# Reshaping a minibinder against a phage tail assembly protein

How do you cover a greasy patch that has charges all around it? That is the problem posed by our target, a phage tail assembly protein from bacteria. Its helices present leucines and aromatic rings among arginines, lysines and acids, and a binder has to accommodate both kinds of chemistry.

Here is the target: MENTTKLELLFPVTVNGTTYQVLNIRRSKVKDRLAVSKLNLSDEEREIRLLSNLCEVAPEVLQELDEKDYQALQRAYLDFFK

And here is our 87-residue starting minibinder: NNNVKFTKKEREVLEFVLEKLKSREGTGEEIAQKGIRRLIKLEGFPKSESAQEALAFLDDLKFAFEIFGDRYPDYIIEILEEKLKNN

Backbone model:
Amino acid sequence: MENTTKLELLFPVTVNGTTYQVLNIRRSKVKDRLAVSKLNLSDEEREIRLLSNLCEVAPEVLQELDEKDYQALQRAYLDFFK
Amino acid sequence: NNNVKFTKKEREVLEFVLEKLKSREGTGEEIAQKGIRRLIKLEGFPKSESAQEALAFLDDLKFAFEIFGDRYPDYIIEILEEKLKNN
Repeated sequence: MENTTKLELLFPVTVNGTTYQVLNIRRSKVKDRLAVSKLNLSDEEREIRLLSNLCEVAPEVLQELDEKDYQALQRAYLDFFK
Repeated sequence: NNNVKFTKKEREVLEFVLEKLKSREGTGEEIAQKGIRRLIKLEGFPKSESAQEALAFLDDLKFAFEIFGDRYPDYIIEILEEKLKNN
């Protein structure tokens, strides 16, 4: 049983020659939270690290997203709490 | 889960959290923590399934605030409102 949400990007991004039209974000596990909680990073950097881990993409992919797509990704993550 | 019904006292704790989030009285993390502290002090904690569900939910909110800061206070408010509606 997969705990994954497919997010179609309104504004696809190209990073290192790869074009991303879709991101798939999985439900976080305790270890995912622990992995980023240990980092001595800013809140925004920890957020990017967590979400990129859950999407299994490089952080740079998320950094290139349109703000609307990033907001949709944040909501997809939070929807797992429902 | 949606099959778990909160007691009146548990609802009052979650409504306290909701009110403080809407009024911005503190950071989201601080507000969630205050909710957890109130929940833990309720009579019979943690013996009921509903108390454990409320704790797990507030713990999730606290972590979300720790990660996202104040970027999504409105959507988190919607999530809390739905939780109260469904449980």

Every structure and outcome here is computed, with effects on binding inferred from predicted complexes rather than measured.

The binder approaches with helix 3, helix 4 and the loop between them. Replacements are always in the binder, and we compare each mutant with the working design, the best one so far.

## Y75F

According to the structural model, Y75F greatly decreases binding. The binder's Tyr75, on helix 4, lies against target Arg75, Leu78 and Asp79, and hydrogen bonds to Asp79 and Lys82. Phenylalanine keeps the ring but lacks the hydroxyl, and the mutant cannot be placed reliably on the target. Lost hydrogen bonding may matter in this particular design, though that is only an inference.

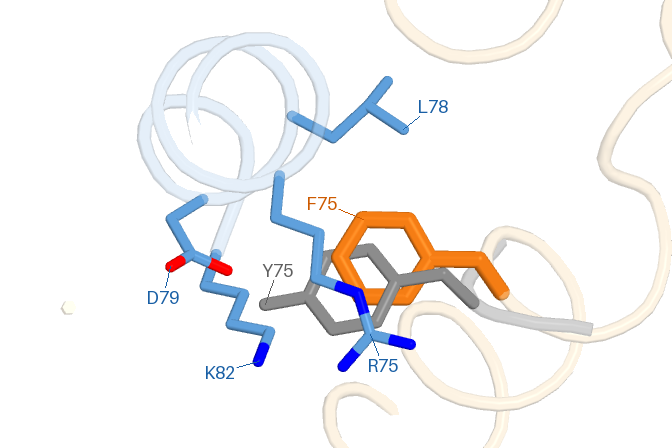
Y75F beside target Arg75, Leu78, Asp79 and Lys82, with the old side chain gray, the new one orange and target residues blue. Here and below, any dashes link polar atoms that lie close in one sampled model; some don't hold up in repeat predictions, and the text doesn't count them.

## Y75A

The Y75A complex is predicted to hold together far less tightly than that of the working design. Alanine removes the ring as well as the hydroxyl, leaving little to cover target Leu78. Again no dependable arrangement emerges, so we cannot separate the two losses.

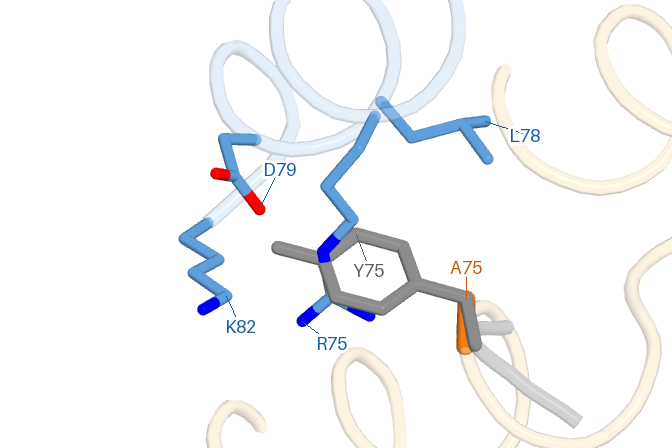
Y75A with target Arg75, Leu78, Asp79 and Lys82.

## I67E+R71M

Following I67E+R71M, the modelled complex shows severely impaired binding. The binder's Ile67, on helix 3, touches target Glu47 and Leu50, while its loop residue Arg71 forms a salt bridge with target Glu44. We have put an acid near an acid and removed a favorable positive charge. Either could explain why the docking becomes uncertain.

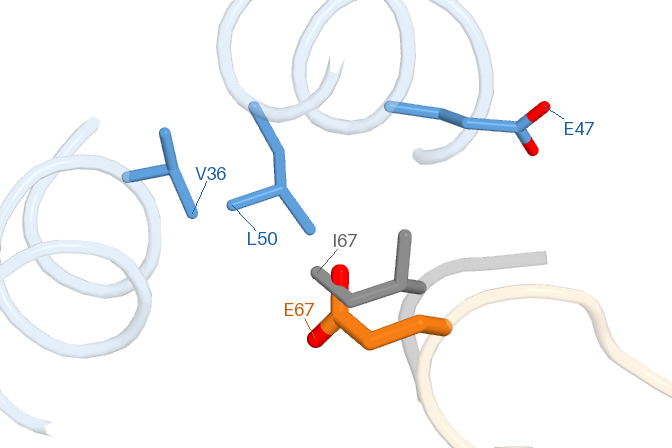
I67E with target Val36, Glu47 and Leu50.

## F57Y+F63L

If F57Y+F63L were made, binding would be expected to suffer badly. On helix 3, Phe57 only grazes target Phe81, and Phe63 rests against target Arg33. One replacement adds a hydroxyl; the other removes a flat ring that suits arginine. With no trustworthy complex to inspect, we cannot apportion the blame.

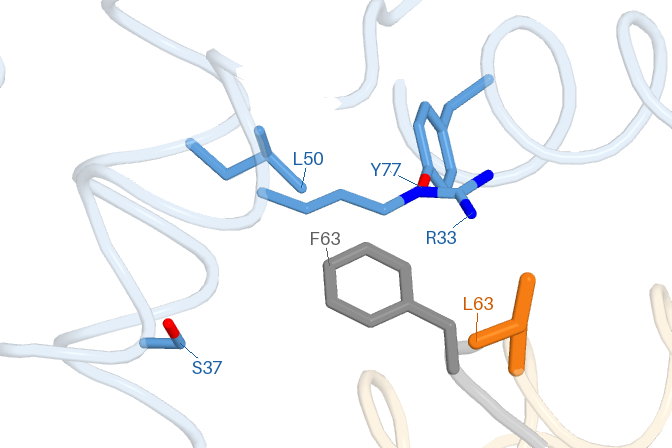
F63L with target Arg33, Ser37, Leu50 and Tyr77.

## A64F

With A64F, predicted binding goes sharply down. The binder's Ala64 already reaches target Phe81 from helix 3 using just a methyl group. The mutant finds no convincing fit, plausibly because there is no room for a ring.

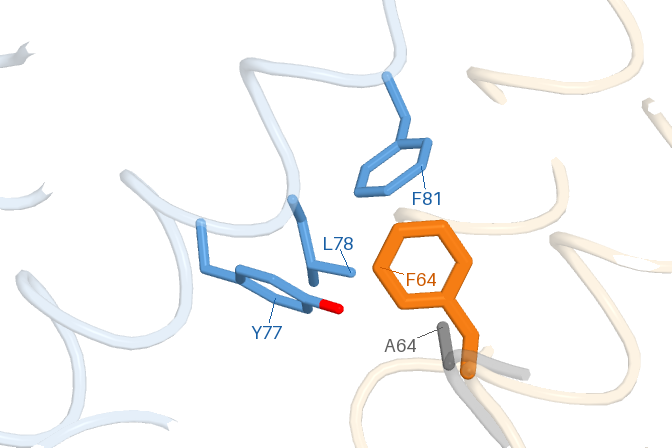
A64F with target Tyr77, Leu78 and Phe81.

## D60H+Y75R

D60H+Y75R renders the binder much less potent in the model. Asp60, on helix 3, contacts target Phe81, and histidine changes both its shape and charge. Arginine in place of Tyr75 brings positive charge toward target Arg75 and Lys82. Repulsion is conceivable, but the placement is unreliable and the replacements are confounded. We still have the starting sequence as our working design.

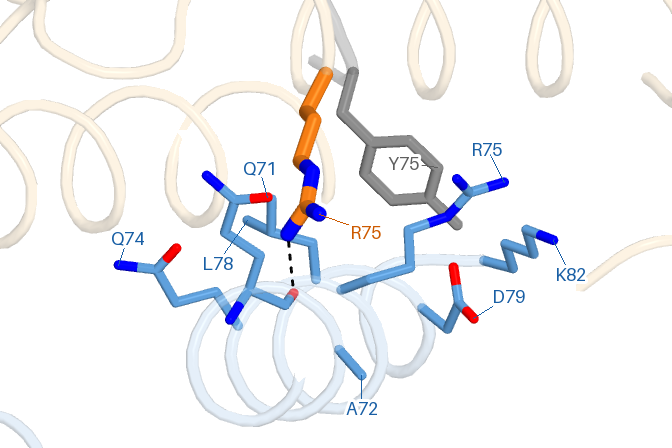
Y75R with target residues including Arg75, Leu78, Asp79 and Lys82.

## E66W+I76V

According to the model, E66W+I76V increases binding. Glu66, on helix 3, hardly reaches target Arg46, whereas tryptophan spreads across Val36, Ser37 and Arg46. On helix 4, shortening Ile76 to valine gives up its contact with target Leu78. Nearby, the binder's Phe63 picks up target Leu50 and Tyr77, and Ile67 picks up Arg46.

The broad indole surface is an attractive explanation, although valine might also let the helices settle differently. We carry both replacements forward.

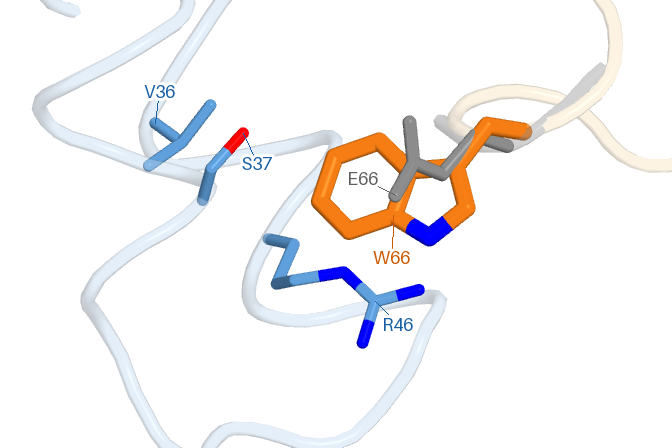
E66W with target Val36, Ser37 and Arg46.

## G69K+Y72L

The G69K+Y72L mutant is predicted to bind more tightly than the working design. Both positions are in the connecting loop. Gly69 has no lasting contact, but lysine reaches target Asp43, at the price of approaching the like charge of Arg46. Leu72 retains tyrosine's packing against target Gln74 and Leu78 while losing the hydrogen bond to Gln74. Elsewhere, the binder's Arg71 picks up a salt bridge to Glu44, and Ile79 loses touch with Phe81.

The gains apparently outweigh the losses, though neither replacement is tested alone. Both join the working design.

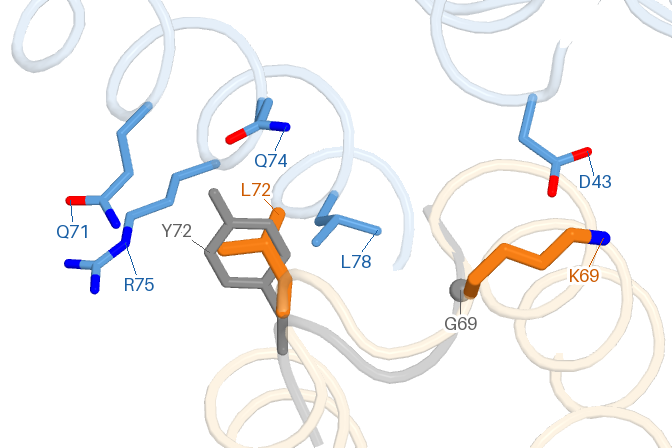
G69K+Y72L with target residues including Asp43, Gln74 and Leu78.

## I79D

Following I79D, computed binding is heavily impaired. The binder's Ile79, on helix 4, nestles against target Leu78 and Lys82. Aspartate could in principle pair with that lysine, yet no credible complex forms. The position probably needs nonpolar surface more than a charge.

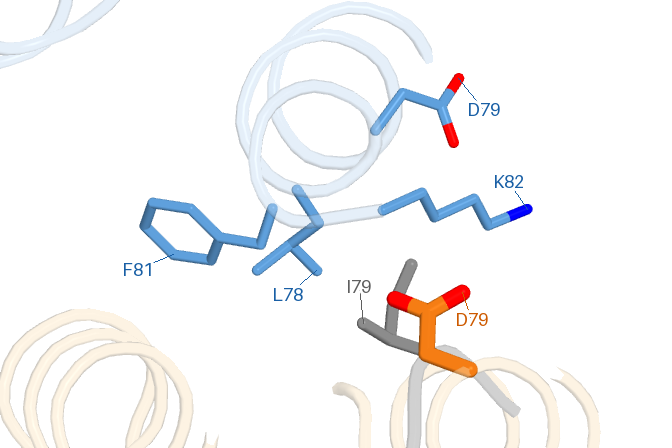
I79D with target Leu78, Asp79, Phe81 and Lys82.

## F68K+I79V

If F68K+I79V were made, the prediction is that binding would be seriously compromised. Phe68, on helix 3, sits among target Glu47, Gln74, Tyr77 and Leu78. Lysine substitutes a flexible, charged chain for that ring, while valine trims the side chain facing Leu78 and Lys82. The model cannot settle on a placement, and both replacements may contribute.

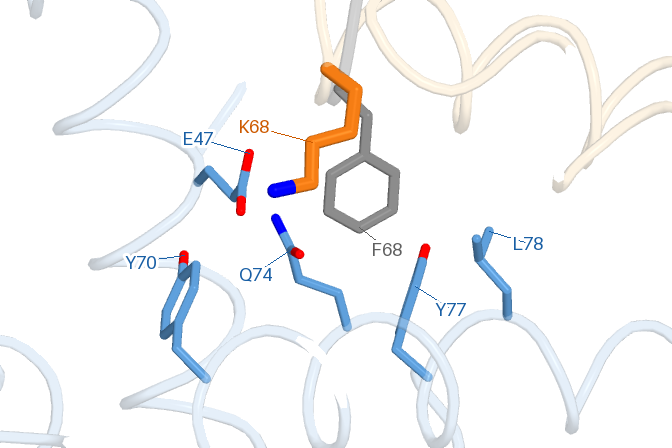
F68K, overlaid on the earlier design's pose, with target Glu47, Tyr70, Gln74, Tyr77 and Leu78.

## I67Y

What happens to modelled binding with I67Y is that it falls steeply. Ile67 now lies against target Arg46 and Glu47, and with tyrosine the binder no longer docks consistently. Taken with the earlier mutant containing glutamate here, this suggests a preference for a compact, nonpolar side chain.

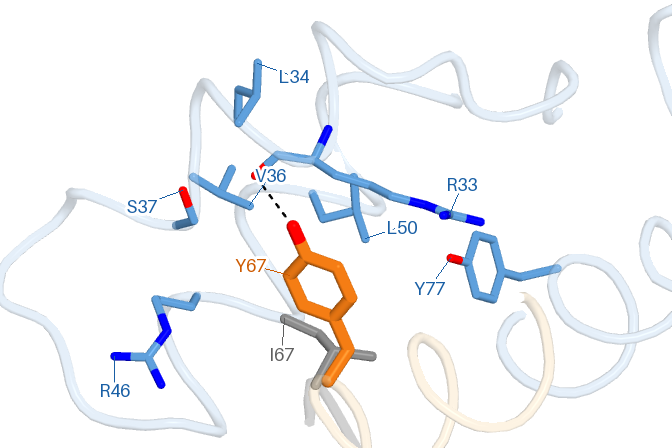
I67Y with target residues including Val36, Arg46, Leu50 and Tyr77.

## F68N

F68N is predicted to make the binder far less potent. This time position 68 changes alone. Where phenylalanine contacts target Glu47, Gln74, Tyr77 and Leu78, asparagine merely brushes Glu47 and Leu78. A small amide presumably cannot fill the space, and the earlier lysine mutant also fits a need for a large hydrophobic group.

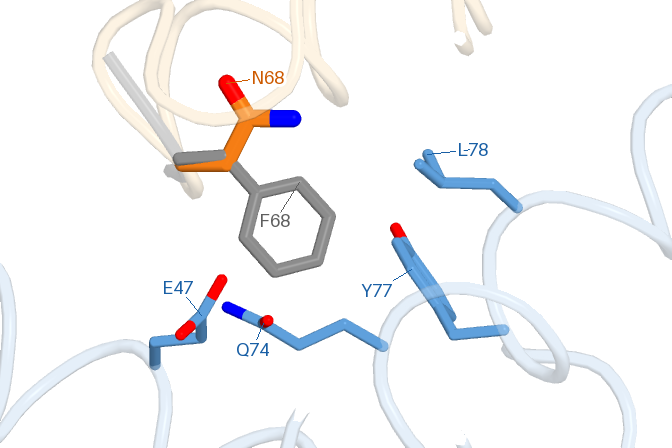
F68N with target Glu47, Gln74, Tyr77 and Leu78.

## Y75F in the current working design

According to the structural model, Y75F now leaves binding essentially unaffected. Phenylalanine loses the hydrogen bond and packing with target Asp79, keeps Arg75 and Leu78, and adds Gln71. The binder's Glu78 also forms a salt bridge with target Arg75.

Notice that this same replacement was very costly in the starting design. Perhaps the interface now has enough support elsewhere to spare the hydroxyl. With no gain, we keep tyrosine.

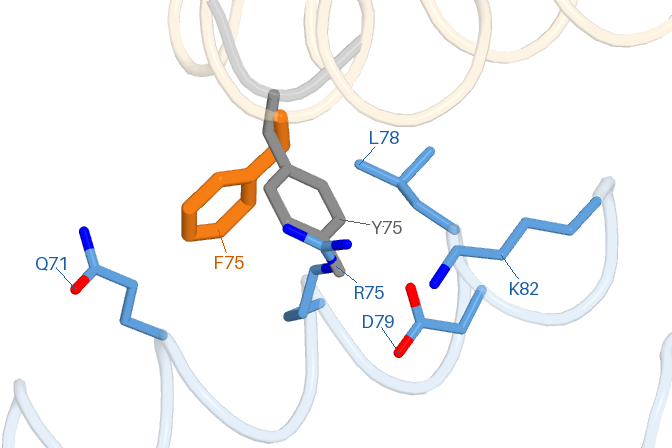
Y75F with target Gln71, Arg75, Leu78, Asp79 and Lys82.

## R71K

The R71K complex is computed to be tighter than that of the working design. In the loop, Arg71 bridges to target Glu44 and Glu47, while lysine pairs with Glu47 alone. The positive charge still suits this acidic patch, but the contacts do not explain the improvement. We carry Lys71 forward.

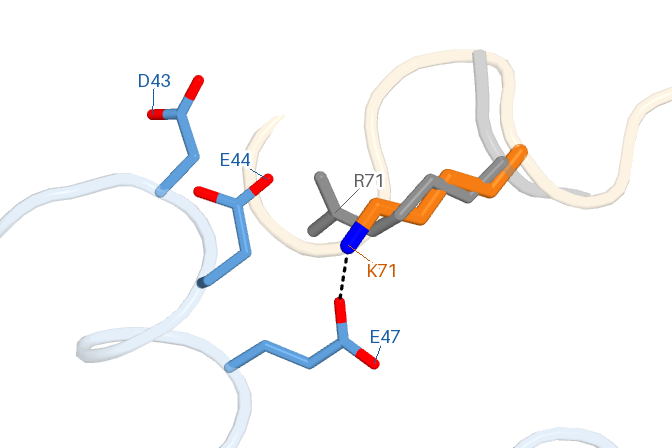
R71K with target Asp43, Glu44 and Glu47.

## N1H+F16W

Following N1H+F16W, predicted binding is about unchanged. Neither the binder's first residue nor position 16, on helix 1, holds a contact with the target before or after. Phe68 gains a contact with target Leu51, without evident benefit, and the working design stands.

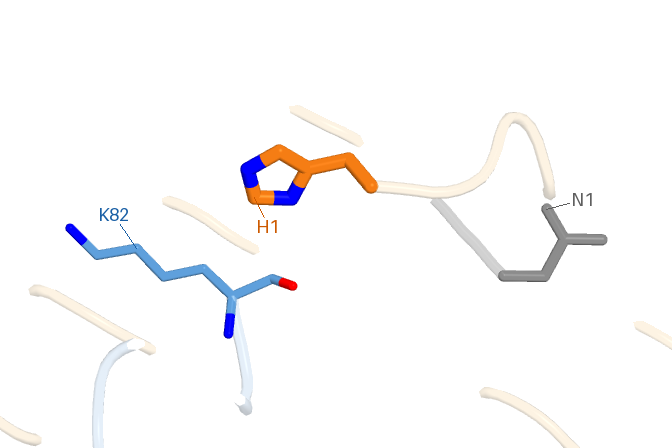
N1H, with the old binder overlaid on the new pose, and target Lys82.

## F16W+E25G

If F16W+E25G were made, binding would be expected to stay much as it is. Position 16 and loop position 25 remain out of steady contact with the target, which probably explains the indifference. The binder's Phe57 slips off target Phe81 at no clear cost. We keep neither replacement.

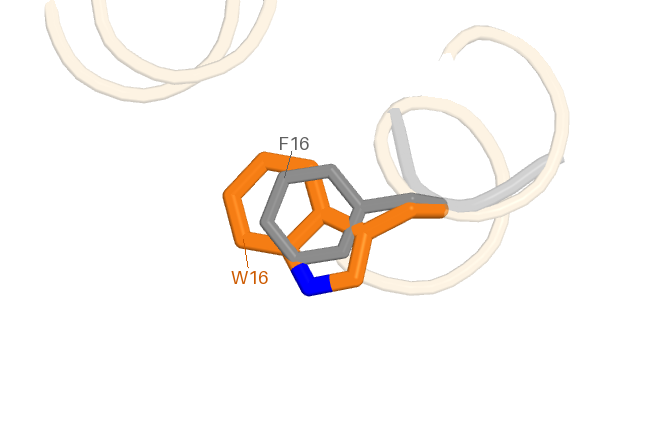
F16W, with no target residue near enough to draw.

## What this target wants

The best design carries E66W+G69K+R71K+Y72L+I76V. Its interface is confidently modelled, and it is predicted to bind far better than the starting design.

Its sequence is: NNNVKFTKKEREVLEFVLEKLKSREGTGEEIAQKGIRRLIKLEGFPKSESAQEALAFLDDLKFAFWIFKDKLPDYVIEILEEKLKNN

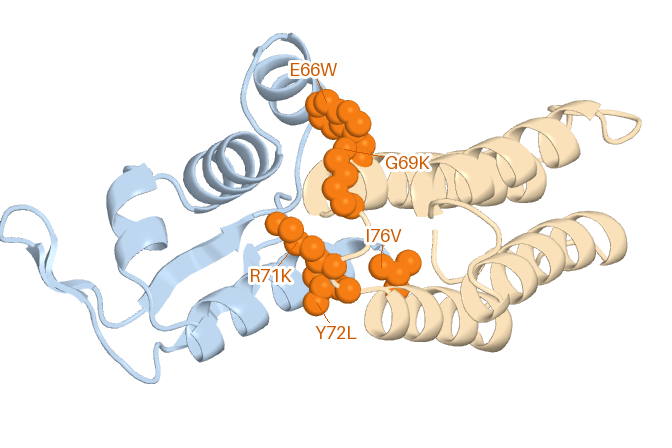
The final complex, with the target pale blue, the binder pale orange and side chains that differ from the start as orange spheres.

The predictions favor a closely fitted hydrophobic center. The binder's Phe68 supplies a large ring against target Tyr77 and Leu78, with Leu72, Tyr75 and Ile79 also covering Leu78. Ala64 stays small against target Phe81, Ile67 stays compact against Glu47 and Leu50, and Phe63 meets Arg33 and Leu50. Trp66, introduced together with Val76, extends the covered surface to Val36, Ser37 and Arg46. Position 75 appears to want an aromatic ring, whose hydroxyl matters in one background and is dispensable in another.

Around that center, the models favor complementary charges. The binder's Lys69 and Lys71 form salt bridges with target Asp43 and Glu47, while its Asp60 and Glu82 pair with target Arg33 and Lys82.

What they argue against is bulky rings at 64 or 67, and charged or small polar side chains at 68 or 79. The replacements tried away from the interface offer no predicted gain.